# Nanobody variants against the small subunit of nitrite reductase

The target was the small subunit of nitrite reductase (NADH) from Pseudomonadota.

Target sequence: MSQSTTQRVESLTNTDAWQAVCEQRDLVSNSGVVVWHDGAQVALFYLPGVHGKTLYAVDNHDPQSGANVIGRGLVGSLKGDLVVASPIYKQHFRLEDGSCLEYPQQRLRVWPVRLNGGVVEVGVA

Starting nanobody, numbered sequentially rather than by an antibody scheme: QLQLVESGGGLVQAGGSMRLSCAASRNVAGDQVGWHRQAPGKQRELVAKIGISVAYYADSVKGRFTISRDNTKNTVYLQMNSLKVEDTAVYYCAAYFRADGEVYWGQGTQVTVSS

Computed backbone of the complex, before any changes:
């Protein structure tokens, strides 16, 4: 079954950096889906019904443990920030900018992400 | 653990066609699998990948190359048409294997396009 054909890969002007990674229906609400993009593992968090953005993209690599586990982390709200908790050492990263609540020197790279006609696209960090 | 084995490379004249195969030792039906290539003196670059539900192609190969998957054989294919001398490279299969969260690479297969 090959319904996802090349005709769906058109890009916007100056957006050669945007790459289709999955469809919206492949995302799991309130959980991470990991894609391999631009040499990195990127965790996509789909948060429908939550304020502001519905889609966030951060590094899957946990800088404290060195393991690729952020996409398995629990999403929550702390002090008004949407965060993901590392499954290993439980530190919290803000989904908006990747900053860590507990350890100011830790940060996840944040990736541009958008929904374009039911297709999820990730950009250059 | 996952092993990937490429086959189908060789010498082909410009304008010709060639099909590469990547056989996986485990089921990769839900995994992201792609083809990368490395020409002499250049960095390895993504050529095409088949993700969860969509395919991506580098601009240099759009319309000429097609990635596909046969899940009954745990095999991913790269059909290369209208080959050009600049397509000459070692082609590597790579997969992000969700079962253990690791990226695996094949050994590579040489594609040489003669003018």
């Amino acid at each position: 079954m090959s319904q996802s054909t090349t005709q769906r890969v058109e890009s916007l002007t100056n957006t050669d950096a945007w790459q289709a990674v999955c469809e919206q229906r492949d995302l799991v609400s309130n959980s991470g889906v990991v894609v391999w993009h631009d040499g990195a593992q990127v965790a996509l968090f789909y948060l429908p019904g939550v304020h502001g953005k519905t889609l966030y993209a951060v590094d899957n690599h946990d800088p404290q443990s060195g393991a690729n586990v952020i996409g398995r982390g629990l999403v929550g709200s702390l002090k008004g920030d949407l965060v993901v908790a590392s499954p290993i050492y439980k530190q919290h990263f803000r989904l908006e900018d990747g900053s860590c609540l507990e350890y100011p020197q830790q940060r996840l790279r944040v990736w541009p992400v958008r929904l374009n006609g039911g297709v999820v696209e990730v950009g250059v960090a | 653990q996952l092993q990937l084995v490429e086959s189908g490379g060789g010498l082909v004249q410009a304008g010709g066609s060639m099909r590469l195969s990547c056989a996986a030792s485990r089921n990769v039906a839900g995994d992201q699998v792609g083809w990368h290539r490395q020409a002499p003196g250049k960095q390895r670059e993504l050529v095409a990948k088949i993700g969860i539900s969509v395919a991506y192609y580098a601009d240099s190969v759009k319309g000429r190359f097609t990635i596909s998957r046969d899940n009954t054989k745990n095999t991913v294919y790269l059909q290369m048409n209208s080959l050009k001398v600049e397509d000459t490279a070692v082609y590597y299969c790579a997969a992000y294997f969700r079962a253990d969260g690791e990226v695996y690479w094949g050994q590579g297969t040489q594609v040489t396009v003669s003018s």

All structures and outcomes were computed rather than measured, with each effect judged by comparing predicted interfaces.

## CDR contacts with the target's strands and helix

The first mutant, Y56D in CDR2, was disfavored by the calculation. The tyrosine had rested against target Q19, and with aspartate the nanobody could not be placed reliably. A short, charged side chain was probably a poor replacement for the broad ring. The starting sequence remained the working design.

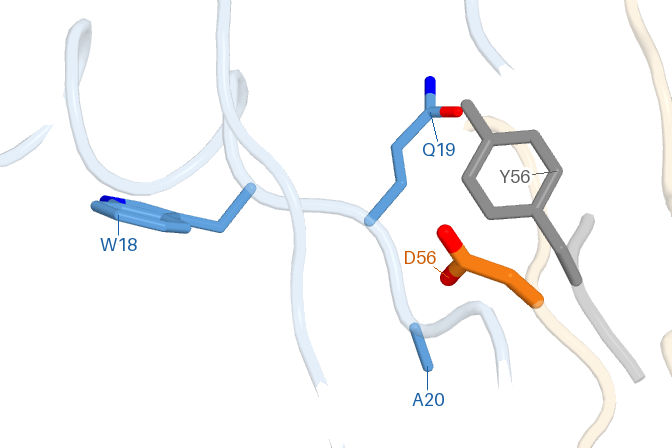
Y56D near target W18, Q19 and A20, with the old side chain in gray, the new one in orange and target residues in blue. Each close-up shows one of several predicted models, with close polar atoms joined by dashes; a bond that most other predictions lack is treated as absent in the text.

The calculation favored Y96F in CDR3. Tyrosine had contacted target V34 and Q41, while phenylalanine, in a shifted pose, also reached V35 and W36. Removing the hydroxyl may have let the ring settle further onto this largely nonpolar patch. This mutant became the working design.

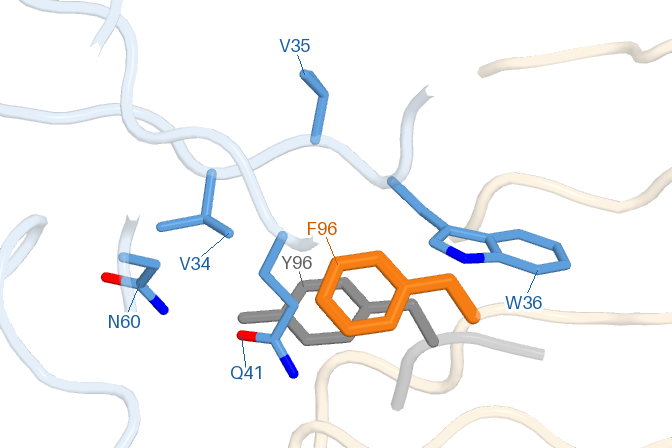
Y96F with target V34, V35, W36 and Q41.

S53K in CDR2 was disfavored. Serine had sat against target E23, hydrogen bonding to its backbone and to D26. Lysine might seem a natural partner for those acids, but it gave no dependable pose, perhaps because it was too long for the site.

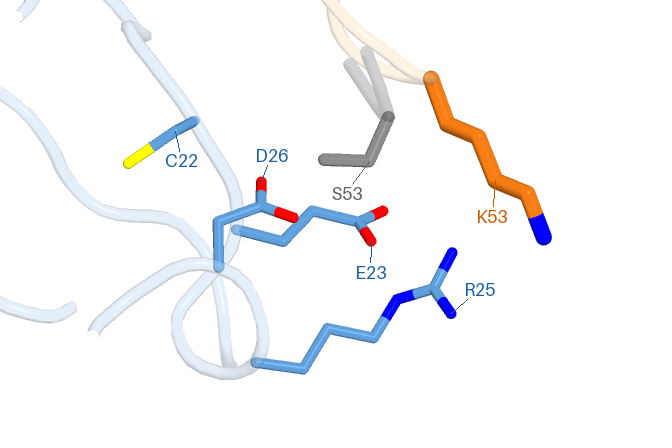
S53K beside target E23, R25 and D26.

In CDR1, the calculation disfavored Q32F. Glutamine had lain against target V35 and W36 and hydrogen bonded to the W36 backbone. A phenyl ring cannot make that bond, which could explain why the mutant's placement was uncertain despite the hydrophobic surroundings.

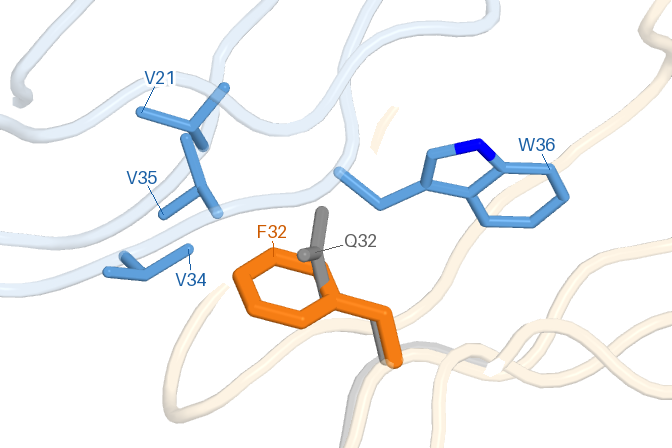
Q32F laid onto the earlier design's pose, with target V34, V35 and W36.

G101N in CDR3 was essentially neutral in the calculation, and glycine was kept. Both residues hydrogen bonded to target Q41 through their own backbone, so the added side chain apparently had little to contribute.

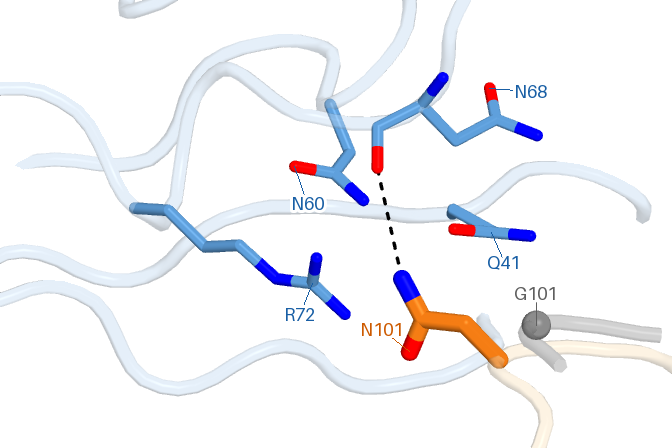
G101N with target Q41, N60, N68 and R72.

I52R in CDR2 was strongly favored by the calculation. Isoleucine had no consistent target contact in the working design, whereas arginine formed a salt bridge with D26 on a target helix. Its reach and positive charge probably put an idle position to use.

The neighbors adjusted too. Binder S53 traded its packing and backbone bond at target E23 for a hydrogen bond to that residue's side chain, and binder V54 gained contact with target V119. Binder K49 settled against target Q19 and released the W36 backbone. I52R joined Y96F in the working design.

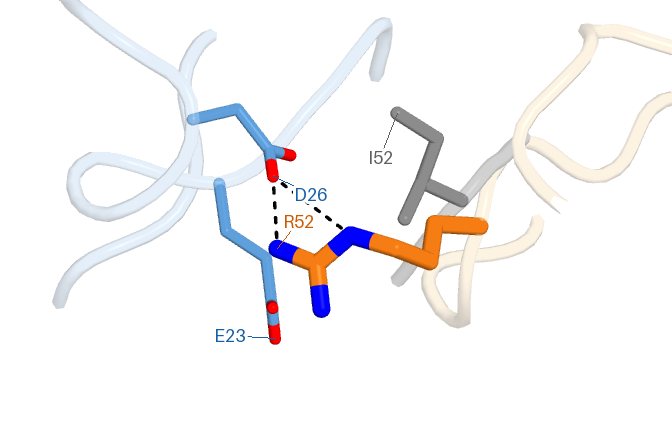
I52R beside target E23 and D26.

Next door, S53Y was heavily disfavored. Serine's hydrogen bond to target E23 gave way to a ring lying across E23, R25 and D26, and binder R52 lost its salt bridge. Together with the lysine result, this suggested that position 53 had little room for a large residue.

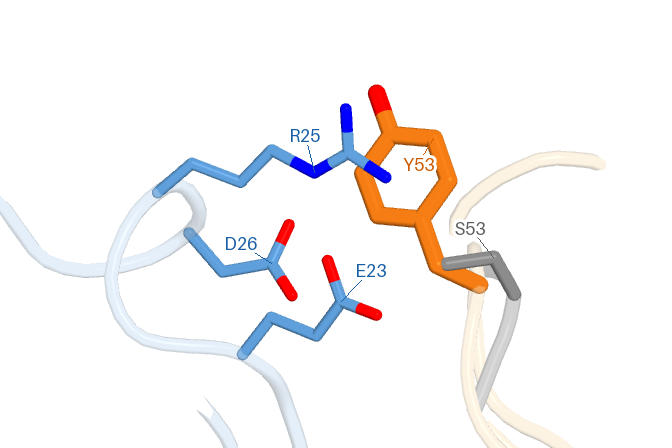
S53Y with target E23, R25 and D26, the old binder laid onto the new pose.

## The strand surfaces around target W36 and Q19

The calculation strongly disfavored F96T. Phenylalanine had covered target V34, V35, W36 and Q41, but threonine yielded no trustworthy model of the complex. A small, partly polar side chain presumably could not span that patch.

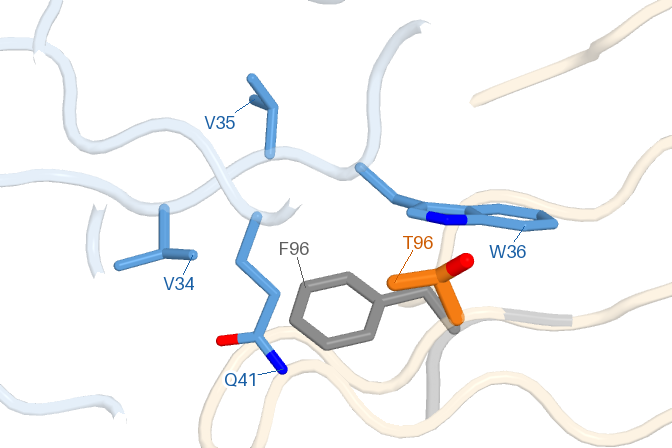
F96T laid onto the earlier design's pose, with target V34, V35, W36 and Q41.

Y56L was disfavored by a wide margin. The pose changed, and leucine contacted target E10, L12 and A20 instead of Q19. Binder L46 met target L12, binder A55 formed a backbone-to-backbone hydrogen bond with target R8, and binder K49 bonded to the W36 backbone again. However, K49 left Q19 and binder V54 left V119. The new contacts apparently did not make up for the arrangement that tyrosine had supported.

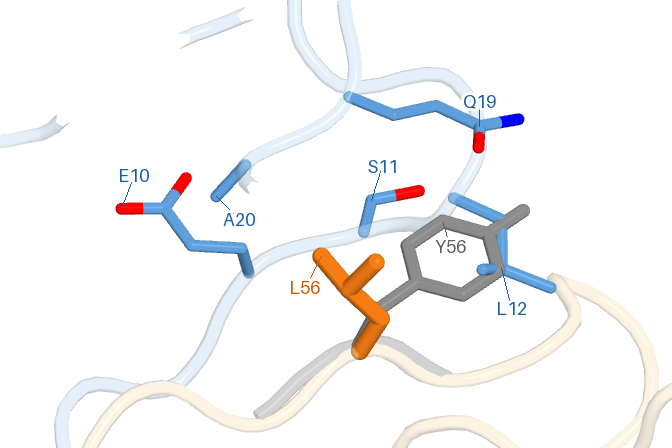
Y56L with target E10, L12, Q19 and A20, the old binder laid onto the new pose.

V103L in CDR3 was disfavored by the calculation. Leucine touched target W36 as valine had, but binder A94 and W105 no longer did. The longer side chain may have held the target tryptophan away from these other partners.

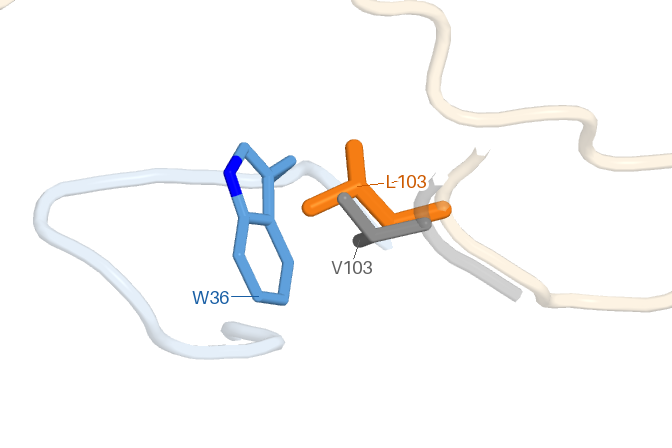
V103L beside target W36.

In CDR2, V54L came out strongly disfavored. Valine had fitted against target C22, E23 and V119, and leucine exchanged C22 for A20. Binder R52 even gained a salt bridge with target E23 and contact with R25. The contacts alone did not explain so large a penalty.

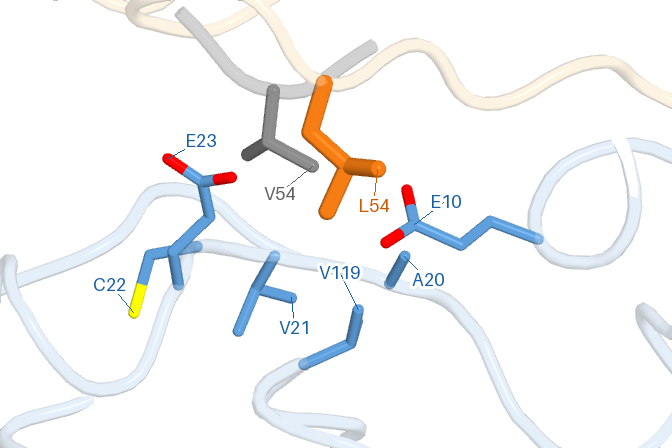
V54L among target A20, C22, E23 and V119.

The calculation also strongly disfavored V54H. Histidine stayed against target E23 and V119 and added a hydrogen bond to E23, but lost C22. Since both larger replacements fared poorly, the site probably suited valine's compact, branched shape.

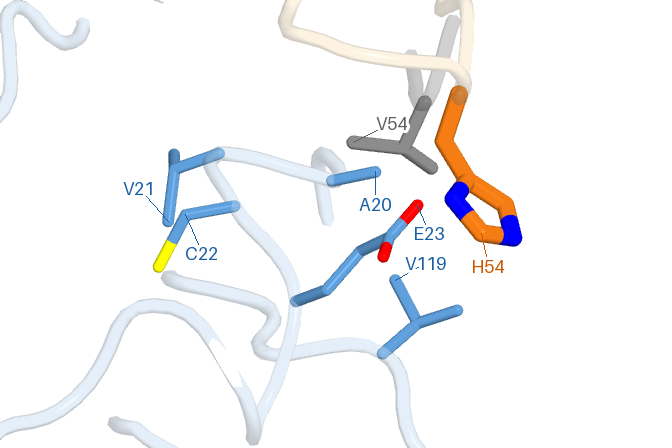
V54H among target A20, C22, E23 and V119.

V103F was heavily disfavored. The ring kept valine's contact with target W36, but the nanobody shifted, its A94 and W105 came away from W36, and its K49 stopped resting against Q19. As with leucine, extra bulk seemed to cost the neighbors their packing.

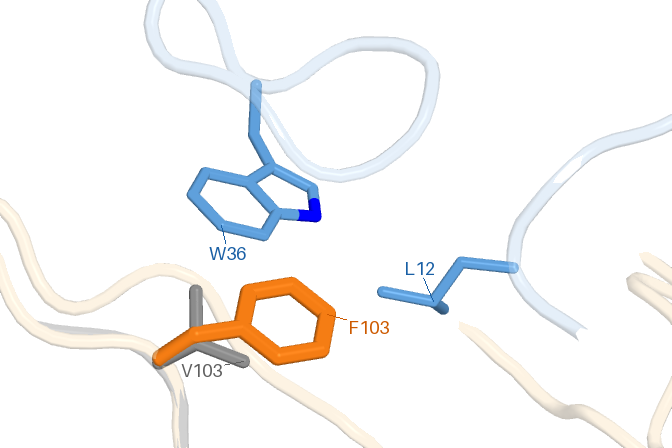
V103F with target L12 and W36, the old binder laid onto the new pose.

## Along the CDR3 and CDR2 loops

F97I in CDR3 was favored by the calculation. Neither residue made a persistent contact with the target, so the contacts offered no explanation. An effect on the shape of the loop carrying binder F96 was one possibility. The working design now carried I52R/Y96F/F97I.

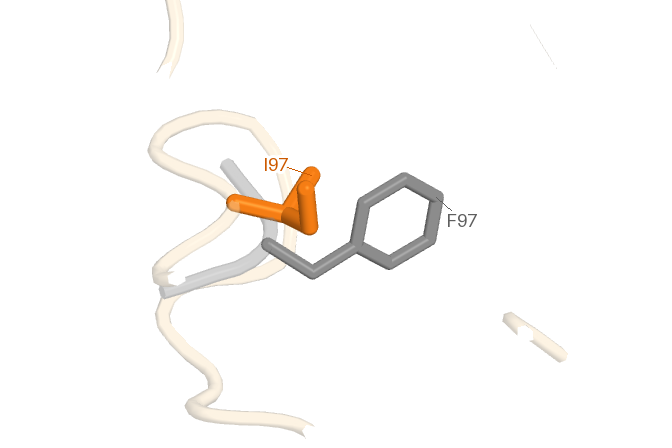
F97I, with no target residue close enough to be drawn.

On that background, the calculation strongly disfavored V103Y. Tyrosine still touched target W36, and binder R98 gained contact with target V33, but binder Q32, A94 and W105 all lost their packing against W36. The pattern matched leucine and phenylalanine, again pointing to excess size.

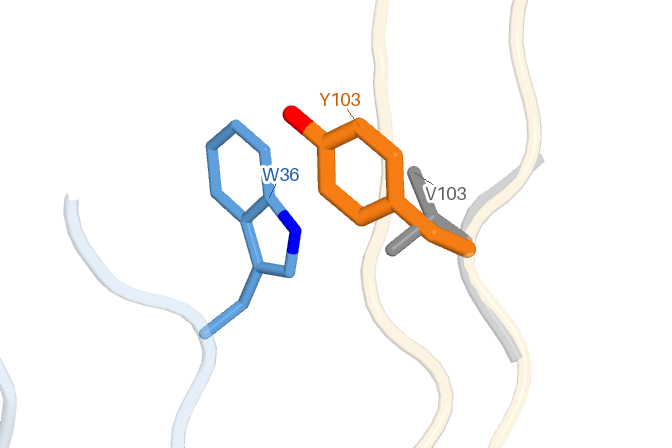
V103Y beside target W36, the old binder laid onto the new pose.

Y56R was disfavored by a large margin. Arginine kept tyrosine's contact with target Q19 and added a hydrogen bond to it, but the pose moved. Binder K49 left Q19 for the W36 backbone, and binder V54 lost target V119. Y56L had caused the same losses, suggesting that tyrosine mattered partly for how it positioned the rest of CDR2.

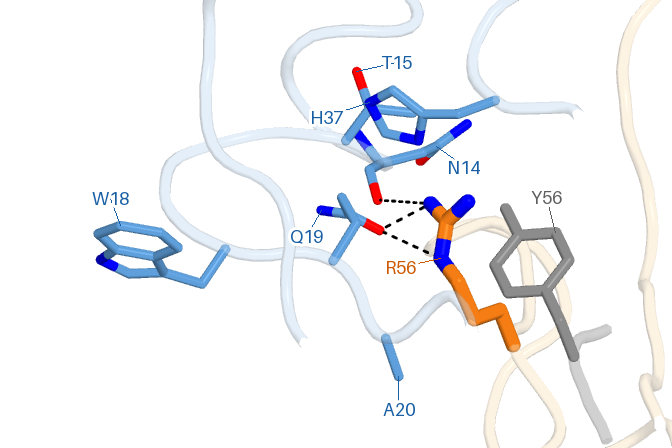
Y56R near target W18, Q19, A20 and H37.

The charge reversal R98E in CDR3 was disfavored. Glutamate preserved arginine's hydrogen bond to the backbone of target V34 and also leaned against that residue, so no lost contact accounted for the result. A longer-range electrostatic effect was possible.

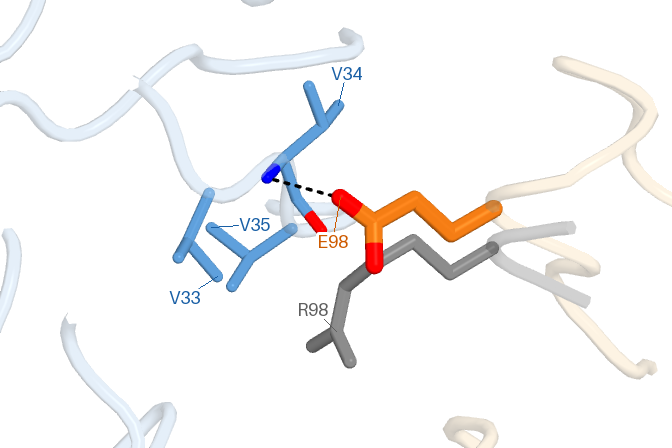
R98E beside target V33, V34 and V35.

The calculation disfavored R52H. Arginine had formed its salt bridge with target D26 while lying against R25, despite their like charges. Histidine, shorter and mostly uncharged, kept no stable target contact, probably lacking both the reach and the charge to engage D26.

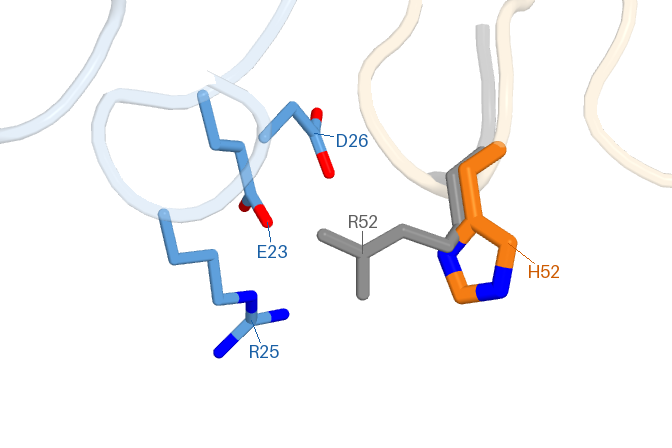
R52H near target E23, R25 and D26.

R52Y was strongly disfavored by the calculation. Tyrosine gave up target R25 and D26 to lie against C22 and V35 and hydrogen bond to the V34 backbone. Binder S53 gained packing with target E23 and a bond to D26, while binder V54 traded V119 for A20. Binder K49 lost its packing against Q19, and binder R98 its bond to V34. The ring's new contacts seemed a poor exchange for the salt bridge and the arrangement around it.

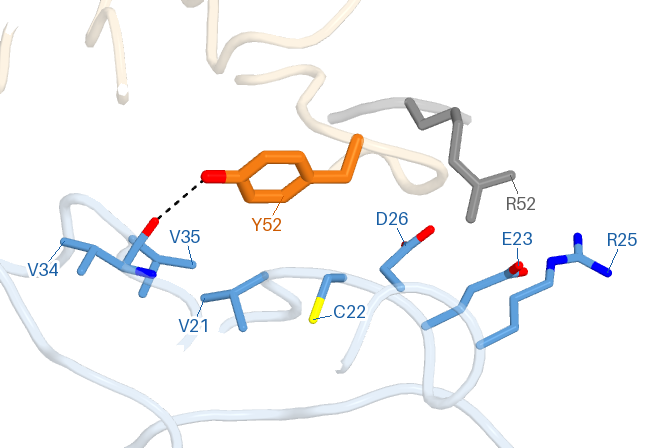
R52Y with target C22, R25, D26, V34 and V35.

## The whole interface

The best design of the series was I52R/Y96F/F97I. The calculation strongly favored it over the starting nanobody, and its interface was predicted with confidence.

Final sequence: QLQLVESGGGLVQAGGSMRLSCAASRNVAGDQVGWHRQAPGKQRELVAKIGRSVAYYADSVKGRFTISRDNTKNTVYLQMNSLKVEDTAVYYCAAFIRADGEVYWGQGTQVTVSS

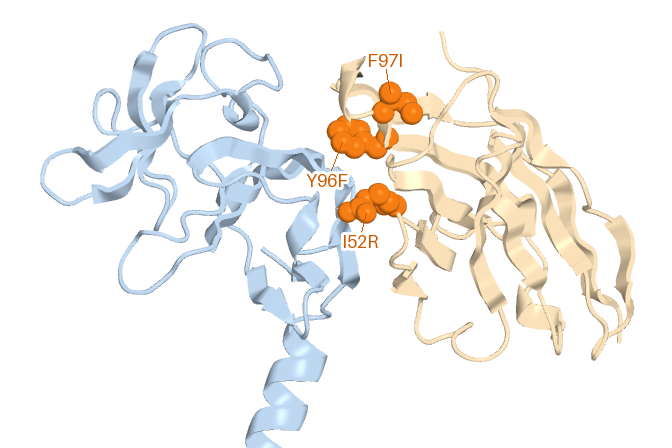
The final complex, with the target in pale blue, the binder in pale orange and the side chains of I52R/Y96F/F97I as orange spheres.

The predictions favored a binder that fitted closely around the target's V34, V35 and W36. Phenylalanine served best at binder position 96, with glutamine at 32 bonding to the target backbone and valine at 103 leaving room for A94 and W105. Binder H36 also lined this patch but, like A94 and W105, was never varied. Elsewhere in CDR3, isoleucine was preferred to phenylalanine at 97 and arginine to glutamate at 98, while 101 accepted glycine or asparagine.

In CDR2, the predictions favored a long, positive arginine at 52 for target D26, a small serine at 53 bonding to E23, a compact valine at 54 against E23 and V119, and tyrosine at 56 sharing target Q19 with binder K49. They argued against enlarging 53, 54 or 103, removing the ring at 56 or 96, and replacing Q32 or R52 with an aromatic residue. Additional contacts were often no advantage, particularly when neighboring residues lost theirs.